# Seeing What a Rhodanese Domain Asks of a Minibinder

The target was a rhodanese domain-containing protein, and its partner was an 84-residue minibinder.

Target sequence: MSATTVQTAPRDPAVQAVLDSVLSTPSSTLLERARSHASEQGLRYAGGLTPAEAWALVSRGDAVLVDVRTAEERKFVGRVPDTPHAAWQTGPAMIKNPRFLRELEKAAPKSAVVLLLCRSGKRSAAAAEAAAAAGFQNVFNVLEGFEGDLDEQQQRGEAGGWRRWGLPWQQD

Starting binder: MKKYEGDAVVVYNPNDEGALESFKIIYEGNPEDITKKAKSKYLKKMPDGEDQPFIYYPESLILIAMWRGSIVYIKIENIKEIEV

The two are predicted to dock like this:
Amino acid sequence: MSATTVQTAPRDPAVQAVLDSVLSTPSSTLLERARSHASEQGLRYAGGLTPAEAWALVSRGDAVLVDVRTAEERKFVGRVPDTPHAAWQTGPAMIKNPRFLRELEKAAPKSAVVLLLCRSGKRSAAAAEAAAAAGFQNVFNVLEGFEGDLDEQQQRGEAGGWRRWGLPWQQD
Amino acid sequence: MKKYEGDAVVVYNPNDEGALESFKIIYEGNPEDITKKAKSKYLKKMPDGEDQPFIYYPESLILIAMWRGSIVYIKIENIKEIEV
């Protein structure tokens, strides 16, 4: 058996309190809130979810999390365990993957609740728009992504991201 | 012996603007080994960078490296031979 799910060091108490609240919220409520916000914002996909909300859905079996980062990012930065992969762009030139939609359909049927995860949420928003246009009815963007946005010191991880929330991830 | 000159640009995404760092490379020897000089200078310029994964893609003239836990791309551009 390969390595089990890895959790990072103990979470910031404020982060833990938010995570506990999200984990006690029904999946339908989380999805409804995301759809309402998406409608208000005019998004072309079902909505955005924080990493905590995405984890609540995934851990309950109510959504499929799909990593749309490059293979190199998954291997060397880290990955969420047992998550299908459908790269939006491929390295090293970071060109659009012409097989993205086919790979996404292999990961989940178009009727499923699908959550797309990238580095900071930008690629996955574009990927969610493409998936919605192709008939995915319940595709959501994971806000903040795996690494989070750059902070004032040009570092990732302090402003957000999957790992900032203390959620399961592993590295090779 | 031949010398080569080139530019190295460190970016989070090869298609975006906004270099984290840039520097000149001057290398004597086999032009295919310019990456050794690029790696050496990168490590001096970005001391929080990591040796792994230091992967070279010769057809793209791009090296993949790490900067503060993130992947970065070192693009090697404008390679030209210079006479000594």
């Amino acid at each position: 058996m390969s390595a089990t799910t890895v959790q990072t060091a103990p979470r910031d108490p404020a982060v833990q309190a938010v995570l506990d609240s999200v984990l006690s919220t029904p999946s339908s409520t989380l999805l409804e809130r995301a759809r309402s916000h998406a409608s208000e914002q005019g998004l072309r996909y079902a909505g955005g979810l924080t990493p905590a909300e995405a984890w609540a859905l995934v851990s309950r079996g109510d959504a499929v999390l799909v990593d749309v980062r490059t293979a190199e990012e998954r291997k060397f930065v880290g990955r969420v365990p047992d998550t299908p992969h459908a790269a939006w762009q491929t390295g090293p030139a970071m060109i659009k993957n012409p097989r993205f939609l086919r790979e996404l359909e292999k990961a989940a049927p178009k009727s499923a609740v699908v959550l797309l995860l990238c580095r900071s949420g930008k690629r996955s928003a574009a990927a969610a728009e493409a998936a919605a246009a192709a008939g995915f009815q319940n595709v959501f963007n994971v806000l903040e992504g795996f690494e989070g946005d750059l902070d004032e010191q040009q570092q990732r991880g302090e402003a957000g991201g999957w790992r900032r929330w203390g959620l399961p991830w592993q590295q090779d | 012996m031949k010398k080569y000159e080139g530019d190295a640009v460190v970016v989070y995404n090869p298609n975006d603007e906004g270099a984290l760092e840039s520097f000149k490379i001057i290398y004597e020897g086999n032009p295919e080994d310019i990456t050794k000089k690029a790696k050496s200078k990168y490590l001096k310029k970005m001391p929080d960078g990591e040796d792994q994964p230091f992967i070279y893609y010769p057809e793209s003239l791009i090296l993949i490296a790490m900067w503060r836990g993130s992947i970065v791309y070192i693009k090697i551009e404008n390679i030209k031979e210079i006479e000594v």

The target's site combined a helical patch (Glu72, Glu73, Phe76 and Val77) with loops carrying Pro92, Ala93, Met94, Arg119 and several residues from Glu147 to Arg156. Every swap below was made in the binder, with the starting design as the first lead. All structures and binding effects were computed rather than measured, and could be wrong.

## 1. p.Arg68Lys/p.Ile71Tyr

In terms of predicted binding, p.Arg68Lys/p.Ile71Tyr was a large step backward. The binder's loop residue Arg68 had hydrogen-bonded to the backbone of target Gln153, while Ile71, on strand 5, lay against target Glu72, Glu73 and Val77. The mutant could not be placed reliably. Lysine's shorter reach or tyrosine's bulk might have been responsible.

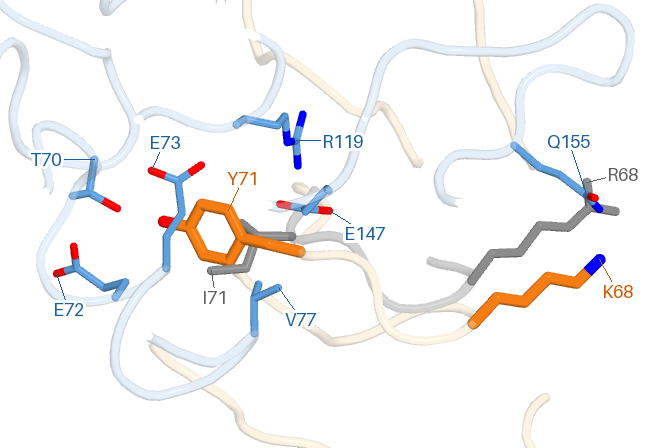
Swaps p.Ile71Tyr and p.Arg68Lys near target Glu72, Val77 and Gln155, with old side chains gray, new ones orange and target residues blue. Throughout, dashed lines are the polar contacts of just the one model drawn; a bond that most other predictions lack is treated as absent in the text.

## 2. p.Asn13Phe/p.Ile62Asn

With p.Asn13Phe/p.Ile62Asn, the binder was predicted to rank far below the current lead. Loop residue Asn13 had only grazed target Gln89 and Met94, and Ile62, on strand 4, had rested on target Pro92. No dependable complex emerged. A polar amide is a poor partner for a proline ring, but the new phenylalanine could also have been responsible.

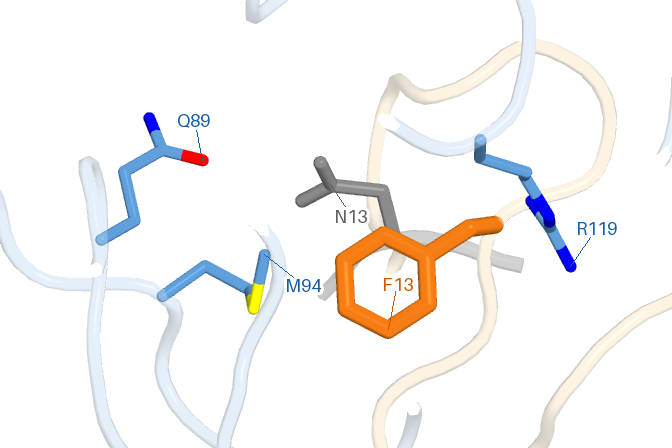
The p.Asn13Phe swap beside target Gln89, Met94 and Arg119.

## 3. p.Tyr57His

Edited by p.Tyr57His, the binder was expected to bind about as strongly as before. On strand 3, histidine kept tyrosine's contact with target Pro92 but dropped its hydrogen bond to target Glu72, suggesting that this bond mattered little. The swap was not kept.

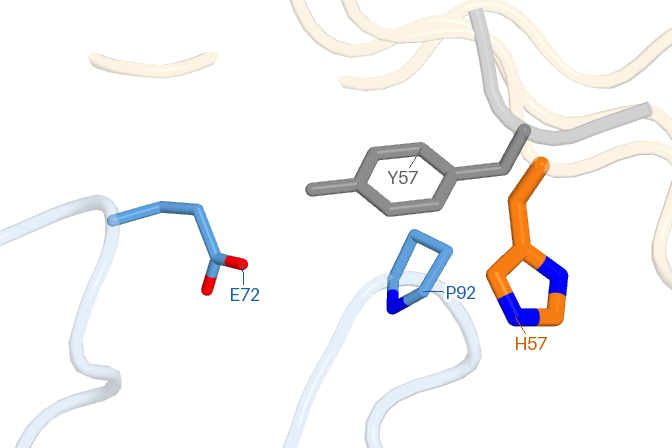
The p.Tyr57His swap with target Glu72 and Pro92.

## 4. p.Tyr12Phe/p.Pro14Phe

The computed outcome of p.Tyr12Phe/p.Pro14Phe for target engagement was a large loss. In the binder's loop, Tyr12 had touched target Leu150 and hydrogen-bonded to the Gln154 backbone, while Pro14 sat against target Ala93 and Met94. The mutant's placement was uncertain, and the effects of losing a hydroxyl and replacing a compact ring could not be separated.

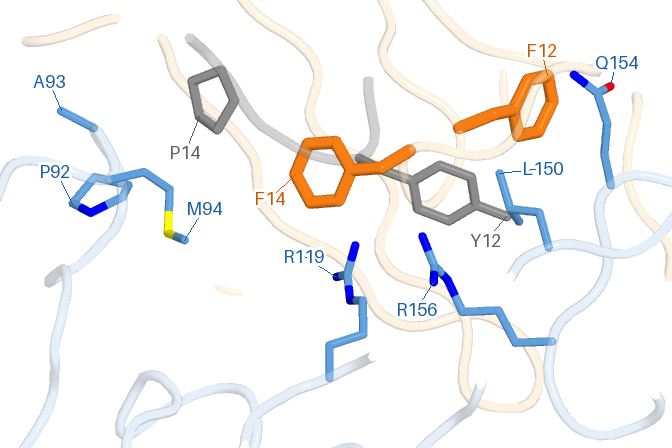
Swaps p.Pro14Phe and p.Tyr12Phe, overlaid on the lead's pose near target Ala93, Met94, Leu150 and Gln154.

## 5. p.Asn15Asp

For predicted binding, p.Asn15Asp was a major setback. Loop residue Asn15 had hydrogen-bonded to the backbone of target Ala93 and Met94, whereas aspartate bonded to target Gln89. Binder Pro14 also lost touch with Ala93, although the backbone of binder Gly69 gained a bond to target Arg163. Aspartate lacks asparagine's side-chain hydrogen donor, which probably cost the loop its anchor.

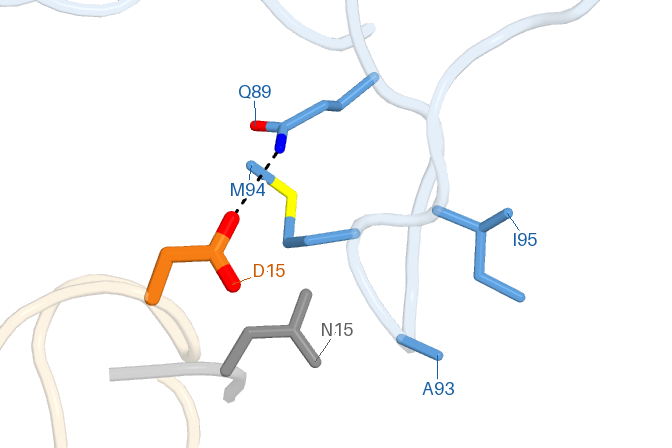
The p.Asn15Asp swap among target Gln89, Ala93, Met94 and Ile95.

## 6. p.Ile64Val

With p.Ile64Val, the modelled binder fell well below the current lead. Ile64, on strand 4, had pressed against target Glu72, which valine scarcely reached. Even glutamate offers a nonpolar stretch of side chain to lean on, and the extra carbon seemed necessary to meet it.

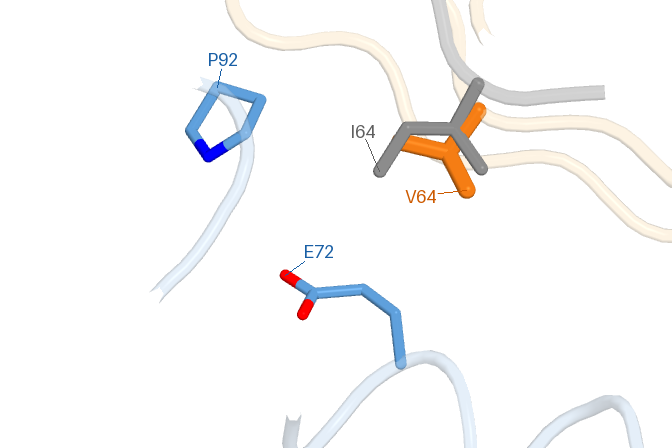
The p.Ile64Val swap next to target Glu72 and Pro92.

## 7. p.Pro14Leu

Carrying p.Pro14Leu, the binder was expected to bind much less strongly. Proline's fit against target Ala93 and Met94 gave way to an unreliable pose. Leucine is also nonpolar, so the loop probably needed proline's small size or rigidity, a reading consistent with the earlier phenylalanine mutant.

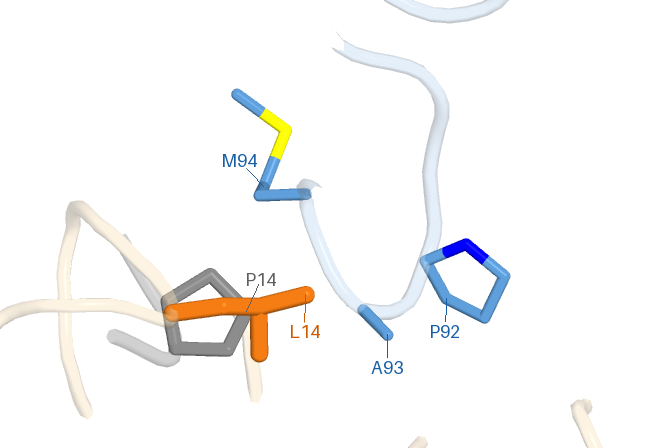
The p.Pro14Leu swap, overlaid on the lead's pose by target Pro92, Ala93 and Met94.

## 8. p.Leu20Arg

The predicted effect of p.Leu20Arg on engagement was a steep loss. Leu20, on strand 2, had only brushed target Gln154, yet the mutant had no trustworthy placement. So faint a contact did not explain the result, and leucine may instead have supported the binder's own fold.

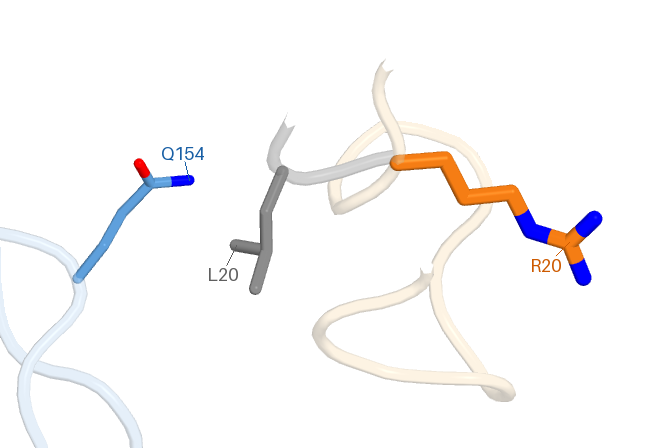
The p.Leu20Arg swap, overlaid on the lead's pose near target Gln154.

## 9. p.Ile71Pro

In modelled binding, p.Ile71Pro was a long step back. Besides touching the target's helix, Ile71 had made a backbone hydrogen bond to target Arg119, and no convincing complex formed without it. Proline fits poorly in strands and, like tyrosine, probably failed to reproduce isoleucine's shape.

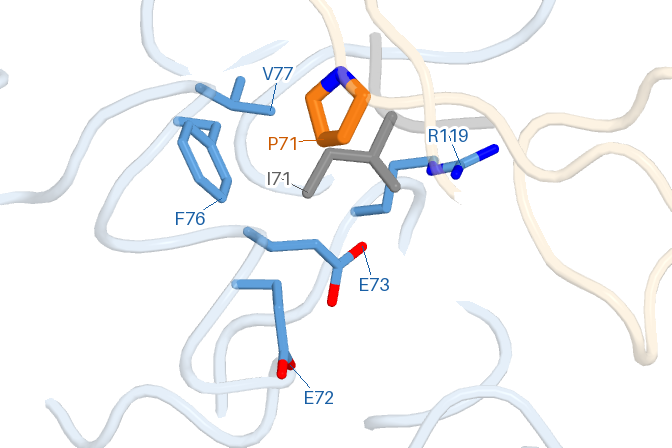
The p.Ile71Pro swap facing target Glu72, Glu73, Phe76, Val77 and Arg119.

## 10. p.Tyr73Thr

With p.Tyr73Thr, the binder's predicted rank dropped far beneath the current lead's. Tyr73, on strand 5, had covered target Pro92 and Met94, while the mutant could not be docked with certainty. Threonine was likely too small to replace a broad ring on this nonpolar surface.

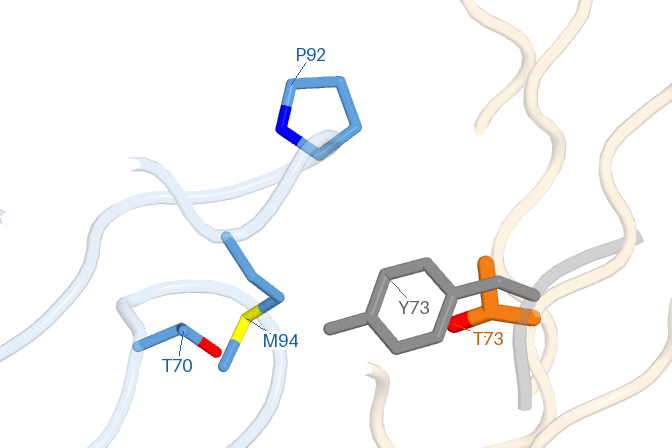
The p.Tyr73Thr swap near target Thr70, Pro92 and Met94.

## 11. p.Ser70Gly

After p.Ser70Gly, the binder was computed to bind far more weakly. Ser70, on strand 5, had hydrogen-bonded to target Glu147, and the mutant found no clear pose. Glycine removes the hydroxyl and loosens the backbone, and either effect could have hurt.

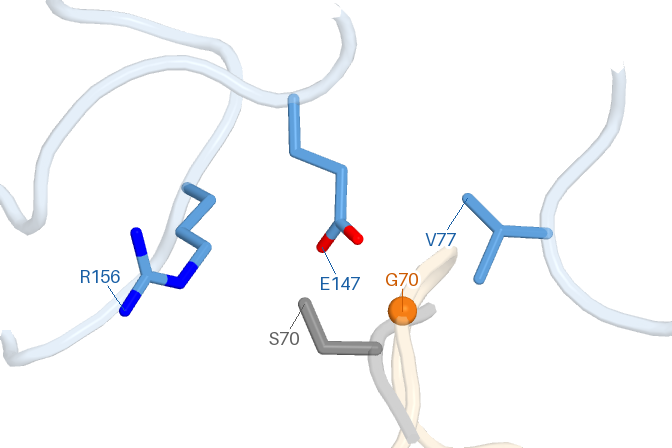
The p.Ser70Gly swap with target Val77, Glu147 and Arg156.

## 12. p.Ile55Val

The predicted outcome of p.Ile55Val for engagement was an improvement, and this mutant became the current lead. Both side chains lay against target Phe76 from strand 3, so the contacts did not explain the gain. Valine, still branched and nonpolar, may have fitted the ring more comfortably.

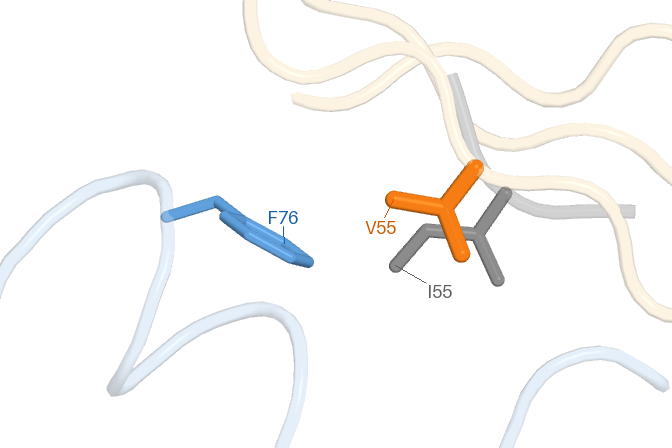
The p.Ile55Val swap beside target Phe76.

## 13. p.Leu20Ala

As far as predicted binding went, p.Leu20Ala was a large step down from the current lead. Leucine's faint contact with target Gln154 again could not account for the loss of a reliable pose. With both arginine and alanine faring badly, a sizeable nonpolar residue seemed necessary, perhaps for the fold.

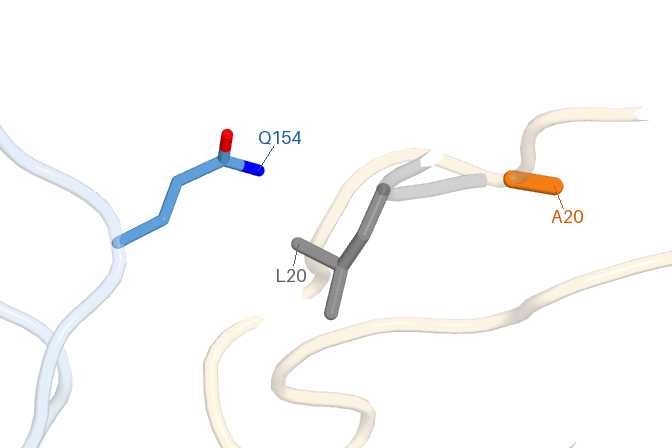
The p.Leu20Ala swap, overlaid on the lead's pose near target Gln154.

## 14. p.Gln52Lys

With p.Gln52Lys, the binder was predicted to rank alongside the current lead. Neither residue made lasting contact with the target from this loop, so the added charge apparently had little to act on. The swap was not carried forward.

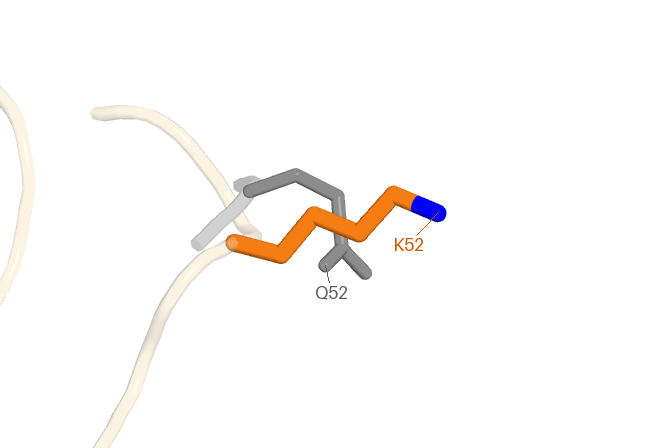
The p.Gln52Lys swap, with no target residue close enough to draw.

## 15. p.Tyr12Gln/p.Gly49Ala

Edited by p.Tyr12Gln/p.Gly49Ala, the binder was expected to bind more strongly, and it became the current lead. Gln12 retained tyrosine's backbone bond to target Arg119 and its contact with target Leu150. It gave up the bond to the target's Gln154 backbone, but hydrogen-bonded to target Arg156, which tyrosine had only leaned on.

Elsewhere, binder Trp67 gained contact with Gln154 and binder Arg68 bonded to that residue's backbone, while binder Met66 lost touch with target Val77. Loop position 49 made no persistent target contact before or after. Glutamine's amide plausibly suited the arginine, but alanine could have stiffened its own loop, so neither swap earned sole credit.

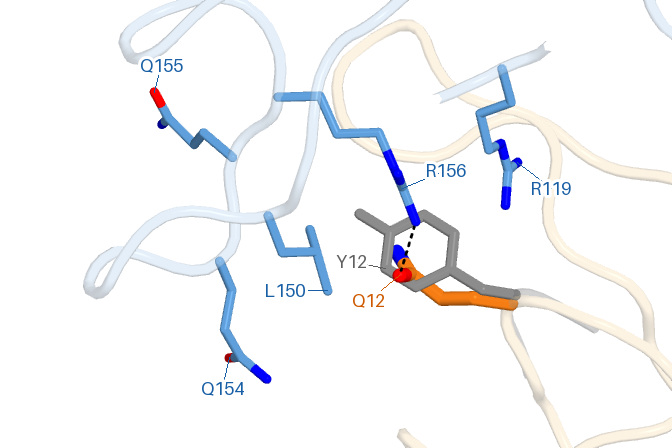
The p.Tyr12Gln swap among target Arg119, Leu150, Gln154 and Arg156.

## 16. p.Leu20Ala/p.Ile62Thr

The modelled result of p.Leu20Ala/p.Ile62Thr was a heavy loss of engagement. Leu20 had skimmed target Gln154 and Ile62 had lain against target Pro92 and Ala93, but the mutant's position was unresolved. Because p.Leu20Ala had already fared badly alone, this said little about threonine.

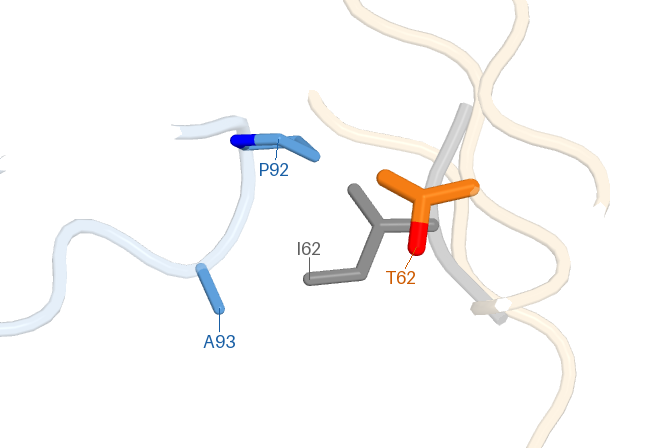
The p.Ile62Thr swap, overlaid on the lead's pose by target Pro92 and Ala93.

## 17. p.Ile71Tyr

In terms of predicted binding, p.Ile71Tyr was a large retreat from the current lead. Ile71 had nestled among target Glu72, Glu73, Phe76 and Val77, and tyrosine yielded no credible pose. Its ring was probably too bulky. This swap alone might therefore have explained the first mutant, leaving the effect of p.Arg68Lys unknown.

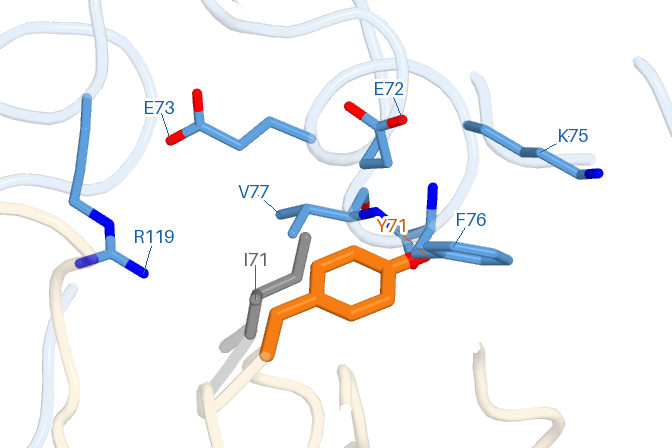
The p.Ile71Tyr swap, overlaid on the lead's pose near target Glu72, Glu73, Phe76, Val77 and Arg119.

## The final design

The best design, mutant 15, carried p.Tyr12Gln/p.Gly49Ala/p.Ile55Val. It was predicted to bind far better than the start, with a confidently modelled interface.

Final binder: MKKYEGDAVVVQNPNDEGALESFKIIYEGNPEDITKKAKSKYLKKMPDAEDQPFVYYPESLILIAMWRGSIVYIKIENIKEIEV

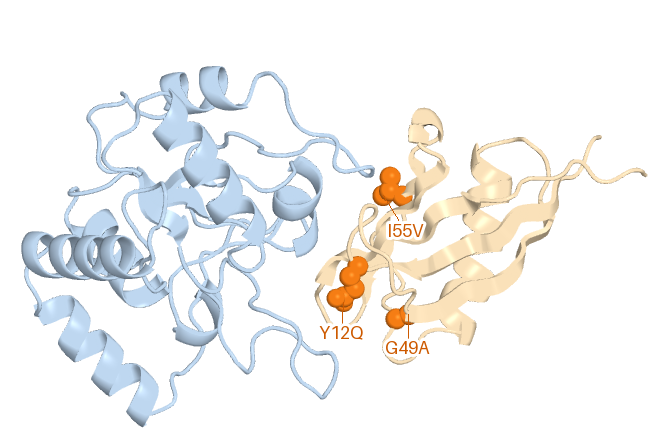
The final complex, with the target pale blue, the binder pale orange and side chains that differ from the start as orange spheres.

## What this target wanted

The predictions favored closely fitted nonpolar side chains against the target's helix: isoleucine at binder positions 64 and 71, and valine at 55. Around target Pro92 to Met94, they favored a rigid Pro14, a broad Tyr73 and the amide of Asn15. Binder Ile62 also met this patch, though it was never changed alone.

Across the target's other loops, the favored design offered hydrogen bonds: binder Ser70 to Glu147, binder Arg68 to the Gln153 and Gln154 backbone, and binder Gln12 to Arg156. The swaps at 12 and 49 were supported only as a pair.

Binder positions 52 and 57 tolerated the substitutions tried. The predictions argued against shrinking 64, 70 or 73, putting a bulkier residue at 14, a charge at 15, or tyrosine or proline at 71, and against replacing Leu20, however little of the target it touched.